# Side-chain preferences of an antibody Fv modelled against cyanovirin

The target is a cyanovirin from Pseudomonadota, and the sequence used here may represent a single domain of the protein. The site lies mostly on β-strands, with some adjoining loops, and presents a mixture of aromatic, small and charged side chains.

Target sequence: MSRFIPAGSYQKTASHINSNLYGKARRRDQSWIASGFNISSLSGGLVNYDGALQSENDSLPVTGFIPNGSYQQTTENIAVALTAYCQKRDGSWQWASLDITSYKQGDGDIANIDGELKIQK

Starting Fv: VH: QVQLQQWGAGLLKPSETLSLTCAVYGGGLINHLLSWIRQPPGKGLEWIGEIIETGRSNYNPSLKSRVTMSVDTSKNQFSLKVSSVTAADTAVYFCARLNLKDLSEEVWGKGTTVTVSS VL: QSVLTQPPSASGTPGQRVSISCSGSSSNIGRHWVWWYQQLPGTAPKLLIFFNQFRPSGVPDRFSGSKSGTSASLAISGLRSEDEADYYCAAQDSRLKAPVFGTGTKVTVL

Co-folded model of the target and the binder:
């Protein structure tokens, strides 16, 4: 089970499940650039290397889906997206997304409701 | 760098089946969302459908009775068929590929003009 | 009747700021991310903004996106002649269970 893929009933009827982090990362020249990182398989944290987010080892526990790391000091507008290809009730499928930036374990089940990702409390 | 090349018959008679193919160069189909979009002359964009490498698909509700998409992973290609065409299906048809692991990466084909005669 | 409504045109002089609105509803923009596409004359659309505000590599930072409630906006600061194009918003729609494109805006540089 990936650390940055939330558990939930949606996983039973979804495929191509990904979690991505996006933000505006500061470069060494003090300019800001859009940057992202697929955190689906990330086991540690992130670092900002001249505007590019990169993986780093980090053993500190987290309660949400925003990786630890020094990048947080130099990255603005951090957002985390959960995406998946979700089965609809009629047997067809659709690509769905959910903002999980503020989601934490215990905030309710993430479910696939007729092809859409929803948090159910 | 990824490029999409598309082809198919550009002139059709009413009731015929439109068949278009899109080939991906410099990348693959797995972990990507593969789409067809059309644009009638002088008009806006209309989403037709999407498909992934397993063949699982979703179609525009207004078109779904006439639309079939398919994927051939061995050829790195995906295709669109629209049956029973009318003049209303006259448009430029685009294929597109979205990286499901990196949403910033989306590439479009150059388009294929399809004309359905009266 | 259009799900995502944009003004049909917008214009400005070089160096000015132009904003393009995209009006939707709670079934689309209100709960789903907004995408923006640029279509230069005679070409295919190109992804300009994804996830409301983020630019792919290679898109100039004078393009910015934002979202509030059921509406989204694309802004072009420092308008340049090469920005003359059609611009489309897009979002998933929960009622249609499909993505939809906005009606499109032609930007003219005077």
């Amino acid at each position: 089970m990936s650390r940055f893929i939330p558990a939930g009933s949606y996983q039973k009827t979804a495929s191509h499940i990904n979690s991505n982090l996006y933000g505006k990362a500061r470069r060494r020249d003090q300019s800001w650039i859009a940057s992202g990182f697929n955190i689906s398989s990330l086991s540690g944290g992130l670092v900002n290397y001249d505007g590019a987010l990169q993986s780093e080892n980090d053993s500190l526990p987290v309660t949400g889906f925003i990786p630890n790391g020094s990048y947080q000091q130099t990255t603005e507008n951090i957002a985390v997206a959960l995406t998946a290809y979700c089965q609809k009730r009629d047997g067809s499928w659709q690509w769905a997304s959910l903002d999980i930036t503020s989601y934490k374990q215990g905030d309710g089940d993430i479910a696939n409701i007729d092809g859409e990702l929803k948090i159910q409390k | 760098q990824v490029q999409l090349q598309q082809w198919g018959a550009g002139l059709l008679k009413p009731s015929e089946t439109l068949s278009l193919t899109c080939a991906v160069y410099g990348g693959g189909l797995i972990n990507h969302l593969l789409s067809w979009i059309r644009q009638p002359p002088g008009k806006g964009l209309e989403w037709i459908g999407e498909i992934i490498e397993t063949g699982r698909s979703n179609y525009n509700p207004s078109l779904k009775s006439r639309v079939t998409m398919s994927v051939d992973t061995s050829k790195n290609q995906f295709s669109l068929k629209v049956s029973s065409v009318t003049a209303a299906d006259t448009a430029v048809y685009f294929c597109a590929r979205l990286n499901l692991k990196d949403l910033s990466e989306e590439v479009w084909g150059k388009g294929t003009t399809v004309t359905v005669s009266s | 009747q259009s799900v995502l409504t944009q003004p049909p045109s917008a214009s400005g002089t070089p160096g000015q700021r132009v904003s393009i609105s995209c009006s939707g509803s709670s079934s689309n923009i209100g709960r789903h991310w907004v995408w923006w596409y640029q279509q230069l004359p005679g070409t295919a659309p190109k992804l300009l903004i994804f996830f409301n505000q983020f630019r792919p590599s290679g898109v100039p930072d004078r393009f910015s996106g934002s979202k509030s409630g059921t509406s989204a906006s694309l802004a072009i600061s420092g308008l340049r002649s090469e920005d003359e194009a059609d611009y489309y918003c897009a979002a998933q729609d929960s009622r249609l269970k499909a993505p939809v494109f906005g009606t499109g805006t032609k930007v003219t540089v005077l």

All structures and binding outcomes described here come from computation, and none is measured. Residues are numbered sequentially along each chain, not by an antibody scheme. Binder residues carry the prefix HC (heavy chain) or LC (light chain), and unprefixed residues belong to the target. Each mutant is built on and compared with the incumbent, the best design so far.

## 1. HC 58, LC 50 and LC 93

The model suggests that tyrosine in place of HC Asn58, leucine in place of LC Phe50 and asparagine in place of LC Asp93 leave affinity about where it was. In CDR-H2, the tyrosine lies against Lys88 instead of hydrogen bonding to it, and contact with Trp93 is lost. The smaller framework leucine scarcely reaches Tyr22, while LC 93 is peripheral in either form. The starting design remains the incumbent.

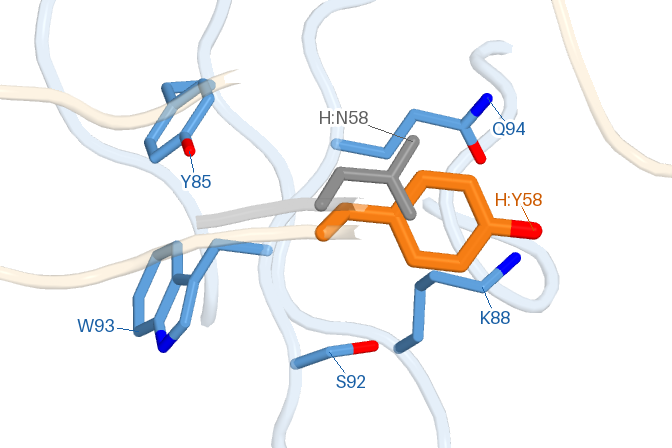
Tyrosine (orange) in place of HC Asn58 (gray), with target residues including Lys88, Trp93 and Gln94 in blue. Dashes in these pictures mark polar contacts in a single prediction; the text goes by what most predictions agree on, which may be fewer bonds.

## 2. HC 33 and LC 93

Proline in place of HC Leu33, with glutamate in place of LC Asp93, reduces predicted affinity. The CDR-H1 leucine rests on Tyr85 and Trp95, whereas proline only grazes Trp95, and nearby hydrogen bonds rearrange. Since LC 93 has little contact to lose, the proline is the likelier cause.

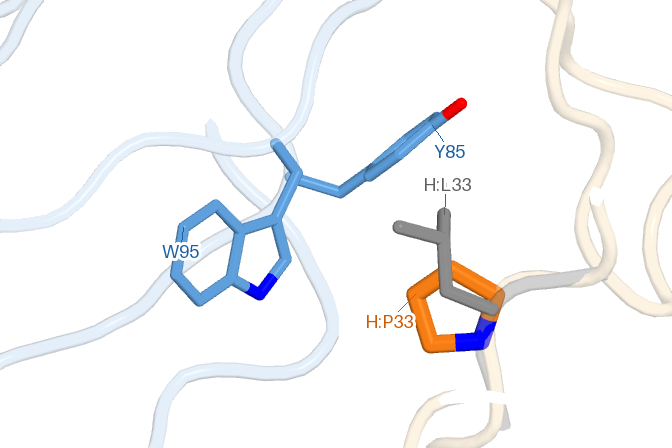
Proline in place of HC Leu33, beside Tyr85 and Trp95.

## 3. LC 51 and LC 54

Glutamate in place of LC Phe51 and glycine in place of LC Phe54 appear to impair modelled binding. Between them, these CDR-L2 rings cover Tyr22, Gly23, Ala79 and Ala81. Glutamate hydrogen bonds to Ser97 instead, and glycine makes no lasting contact. The new bond probably cannot repay the loss of nonpolar packing.

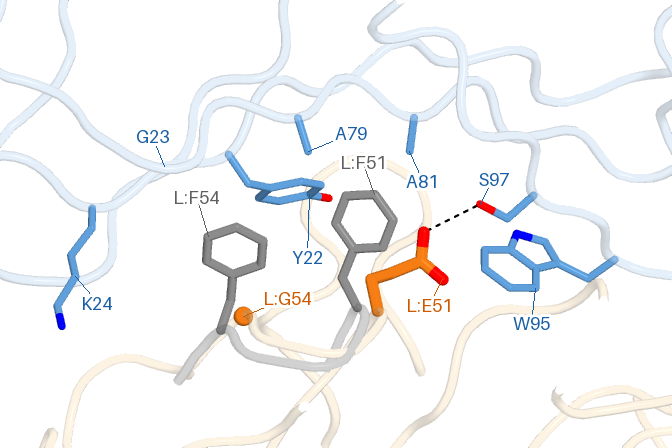
Glutamate and glycine in place of LC Phe51 and LC Phe54, near Tyr22, Ala79, Ala81 and Ser97.

## 4. LC 50 and LC 51

With arginine in place of both LC Phe50 and LC Phe51, the model puts affinity far lower than before. Both original rings lie against Tyr22. The mutant cannot be placed reliably on the target, so its contacts are unknown, but adjacent positive charges plausibly suit this nonpolar patch poorly.

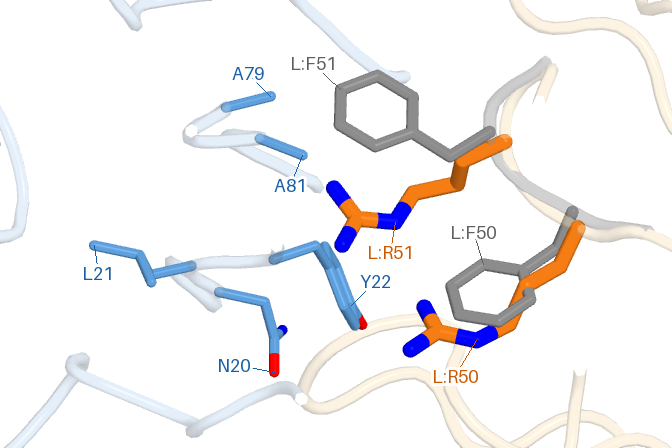
Arginines in place of LC Phe50 and LC Phe51, superimposed on the incumbent's pose near Tyr22 and Ala81.

## 5. HC 101

Leucine in place of HC Lys101 is essentially neutral with respect to predicted affinity. This CDR-H3 position keeps its backbone hydrogen bond to Asn38, which presumably explains why the side chain matters little. The lysine is retained.

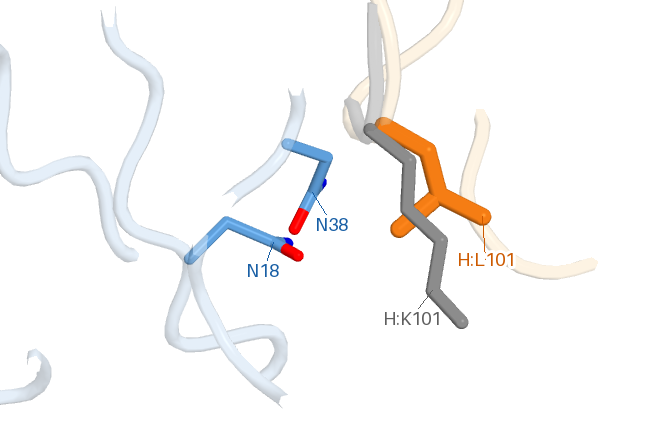
Leucine in place of HC Lys101, with Asn18 and Asn38.

## 6. HC 58 and LC 98

Valine in place of HC Asn58 and leucine in place of LC Ala98 appear to have little effect on computed binding. Valine gives up the hydrogen bond to Lys88 but fits against Ser92, Trp93 and Gln94, perhaps an even exchange. LC 98, in CDR-L3, only brushes Gln94 in either form. Neither mutation is kept.

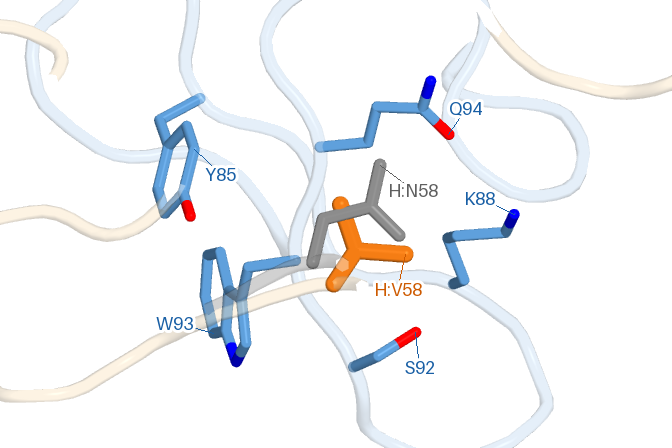
Valine in place of HC Asn58, near Lys88, Ser92, Trp93 and Gln94.

## 7. HC 57

The model suggests that tyrosine in place of HC Ser57 leaves affinity roughly unchanged. Both residues pair with Trp93 through a hydrogen bond between main chains, and the added ring finds no partner. The incumbent stands.

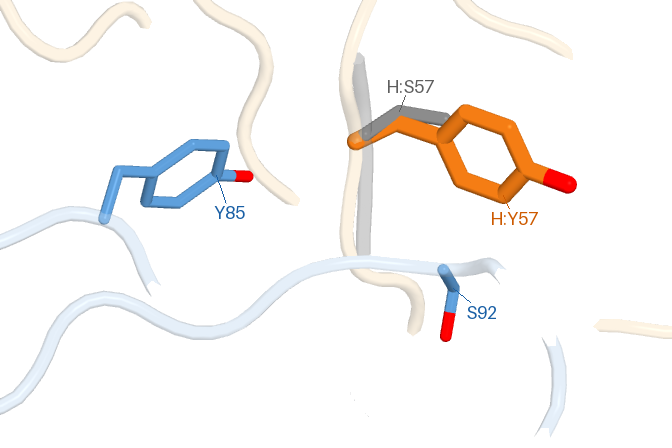
Tyrosine in place of HC Ser57, with Tyr85 and Ser92.

## 8. HC 51, HC 58 and LC 53

Leucine in place of HC Ile51, with aspartate in place of both HC Asn58 and LC Gln53, greatly reduces predicted affinity. The contacts do not explain this. HC Asp58 keeps its packing and forms a salt bridge with Lys88, while the other mutated positions stay marginal to the interface.

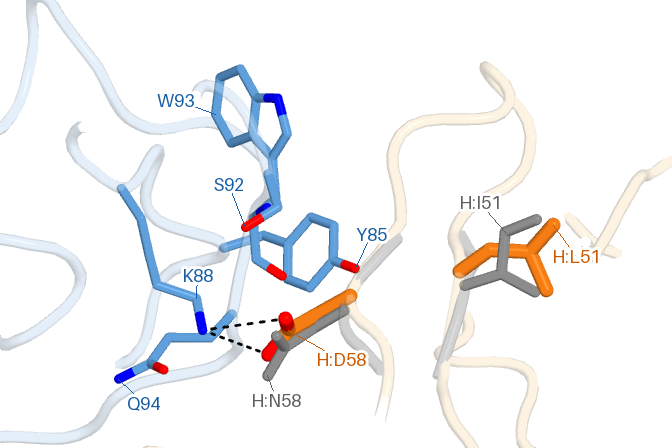
Aspartate in place of HC Asn58 and leucine in place of HC Ile51, near Tyr85, Lys88 and Trp93.

## 9. HC 33, HC 58 and LC 53

Phenylalanine in place of HC Leu33, glutamate in place of HC Asn58 and tryptophan in place of LC Gln53 appear to impair modelled binding severely. The complex is too uncertain for contacts to be read. A ring may crowd Tyr85 and Trp95 where leucine fits, but this mutant also shares an acidic HC 58 and an altered LC 53 with mutant 8.

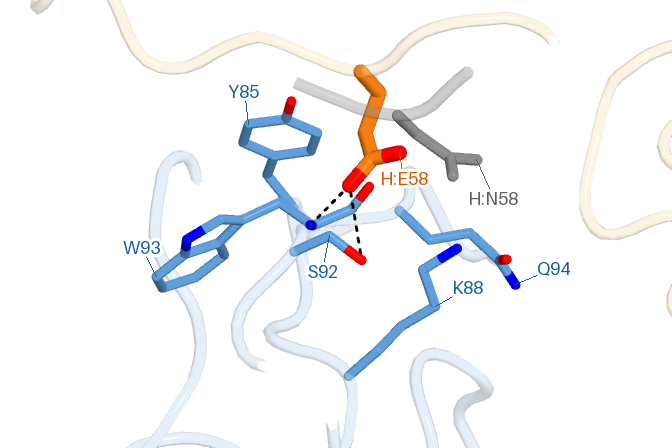
Glutamate in place of HC Asn58, with Lys88, Trp93 and Gln94.

## 10. HC 100 and LC 55

According to the model, glutamine in place of HC Leu100 and methionine in place of LC Arg55 leave affinity much as it was. Glutamine preserves the contact with His16 and the backbone hydrogen bond to Asn18 but leaves Trp95. HC Leu98 now meets that ring, possibly compensating. LC 55 still only skims Ala34, and neither mutation is carried forward.

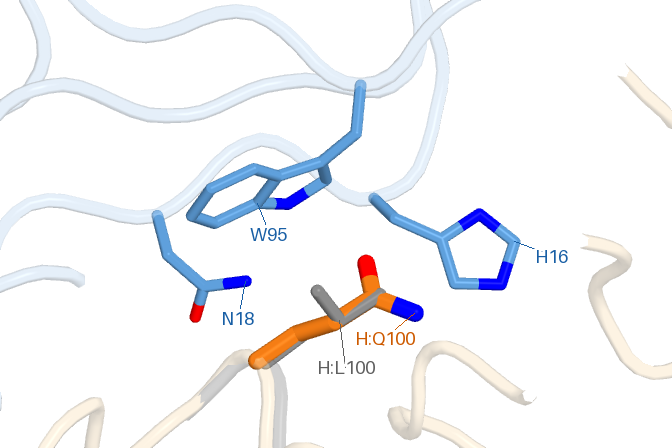
Glutamine in place of HC Leu100, among His16, Asn18 and Trp95.

## 11. HC 52, HC 102 and LC 53

Tyrosine in place of HC Ile52, methionine in place of HC Asp102 and threonine in place of LC Gln53 sharply reduce predicted affinity. Tyrosine stays on Tyr85 and hydrogen bonds to the Trp95 backbone, while methionine gains packing on Tyr22, Gly36 and Phe37. However, HC Leu33 loses Trp95, HC Glu50 and HC Arg56 lose interactions with Tyr85, and threonine has no stable contact. The bulky tyrosine may displace its neighbours, though its effect is not isolated.

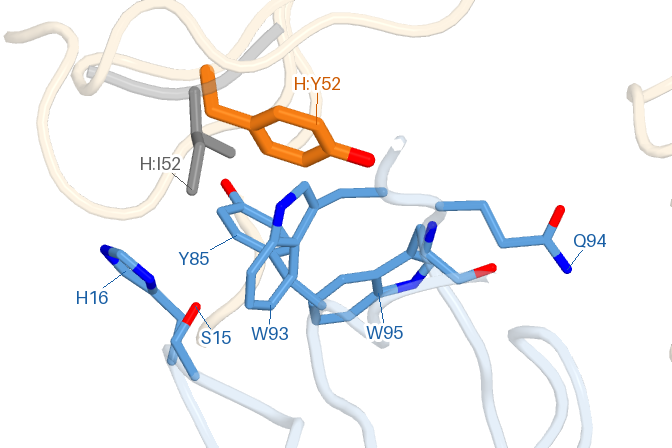
Tyrosine in place of HC Ile52, near Tyr85, Trp93 and Trp95.

## 12. HC 98

Phenylalanine in place of HC Leu98 appears to improve computed binding. In the incumbent, this CDR-H3 leucine makes no consistent contact. Phenylalanine reaches Trp95, and HC Leu103 also settles against Tyr22. The gain belongs to this mutation alone, probably because the larger ring fills space beside the indole. This mutant becomes the incumbent.

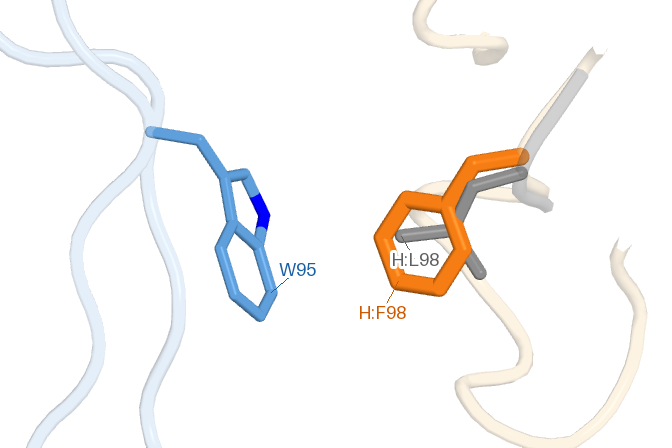
Phenylalanine in place of HC Leu98, beside Trp95.

## 13. HC 56 and LC 33

The model suggests that asparagine in place of HC Arg56 and threonine in place of LC Trp33 leave affinity higher than before. Asparagine retains arginine's interactions with Tyr85 and Trp93 and adds a hydrogen bond to the latter. In CDR-L1, threonine trades broad packing over Ala81, Thr83, Trp95 and Ser97 for a hydrogen bond to Ser97. Elsewhere, HC Asp102 gains a hydrogen bond to Tyr22. The compact amide is a plausible source of the gain, but the effects cannot be separated. Both mutations enter the incumbent.

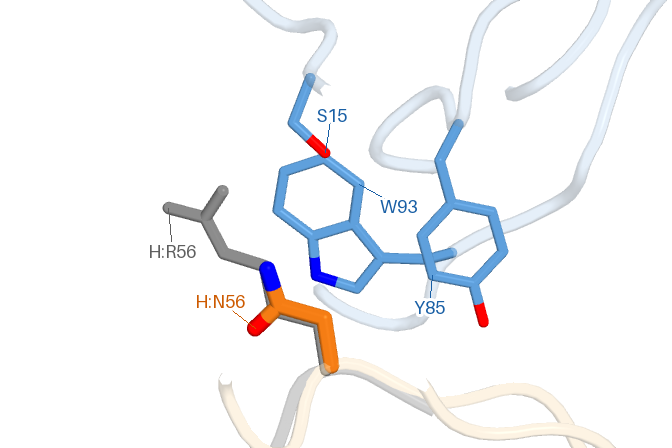
Asparagine in place of HC Arg56, with Ser15, Tyr85 and Trp93.

## 14. LC 33, LC 51 and LC 55

Tryptophan in place of LC Thr33, leucine in place of LC Phe51 and glutamate in place of LC Arg55 enhance predicted affinity. The restored tryptophan covers Ala81, Ser97, Leu98 and Asp99. Leucine lies on Tyr22, whereas the incumbent's phenylalanine meets Ala81 and Asp99. Glutamate replaces a positive charge near Lys24 with a salt bridge and also contacts Ala34. Both packing and charge complementarity may contribute, and all three mutations are kept.

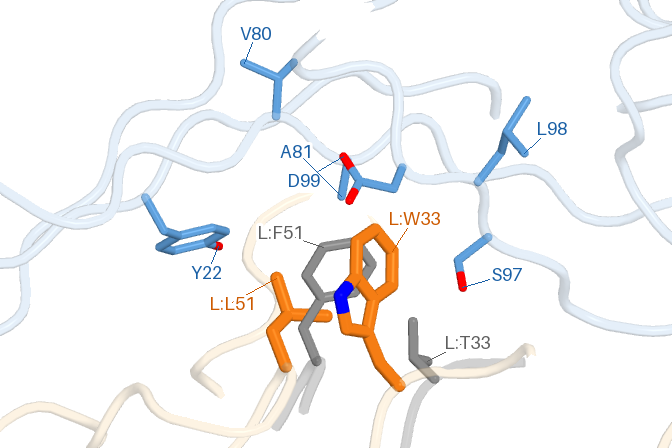
Tryptophan in place of LC Thr33 and leucine in place of LC Phe51, near Tyr22, Ala81, Ser97 and Asp99.

## The best design and what the predictions favor

Mutant 14 ranks highest, with a confidently modelled interface and predicted binding far better than that of the starting Fv. It differs from the start by HC Asn56, HC Phe98, LC Leu51 and LC Glu55.

Final Fv: VH: QVQLQQWGAGLLKPSETLSLTCAVYGGGLINHLLSWIRQPPGKGLEWIGEIIETGNSNYNPSLKSRVTMSVDTSKNQFSLKVSSVTAADTAVYFCARFNLKDLSEEVWGKGTTVTVSS VL: QSVLTQPPSASGTPGQRVSISCSGSSSNIGRHWVWWYQQLPGTAPKLLIFLNQFEPSGVPDRFSGSKSGTSASLAISGLRSEDEADYYCAAQDSRLKAPVFGTGTKVTVL

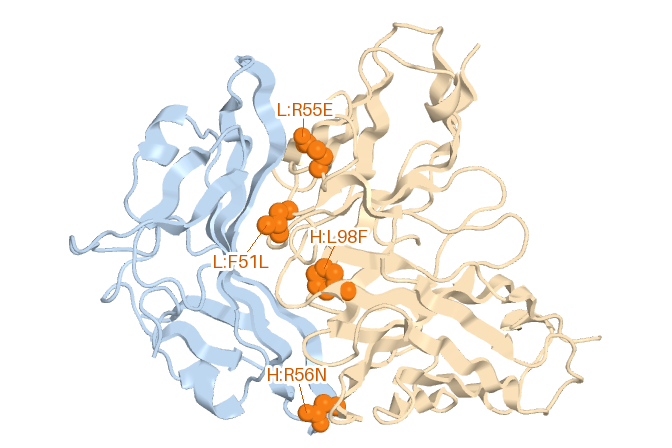
The final complex, with the target pale blue, the binder pale orange and side chains that differ from the start as orange spheres.

The predictions favor hydrophobic cover for the target's aromatic residues. Trp95 takes HC Leu33, LC Trp35 and HC Phe98, the last being the only gain traced to a single mutation. Tyr85 takes aliphatic side chains at HC 33 and HC 52. The surface around Tyr22 and Ala81 suits nonpolar residues at LC 50, LC 51 and LC 54, alongside LC Trp33. On the evidence of combined mutations, a small amide at HC 56 suits Trp93, and an acid at LC 55 suits Lys24. HC 57 and HC 101 bond through their backbones and tolerate the replacements tried.

The predictions disfavor charging or stripping the nonpolar cover around Tyr22, proline or phenylalanine at HC 33, tyrosine at HC 52, an acid at HC 58 and replacement of LC Gln53. Each of these occurs only alongside other mutations, so the individual cautions remain inferences.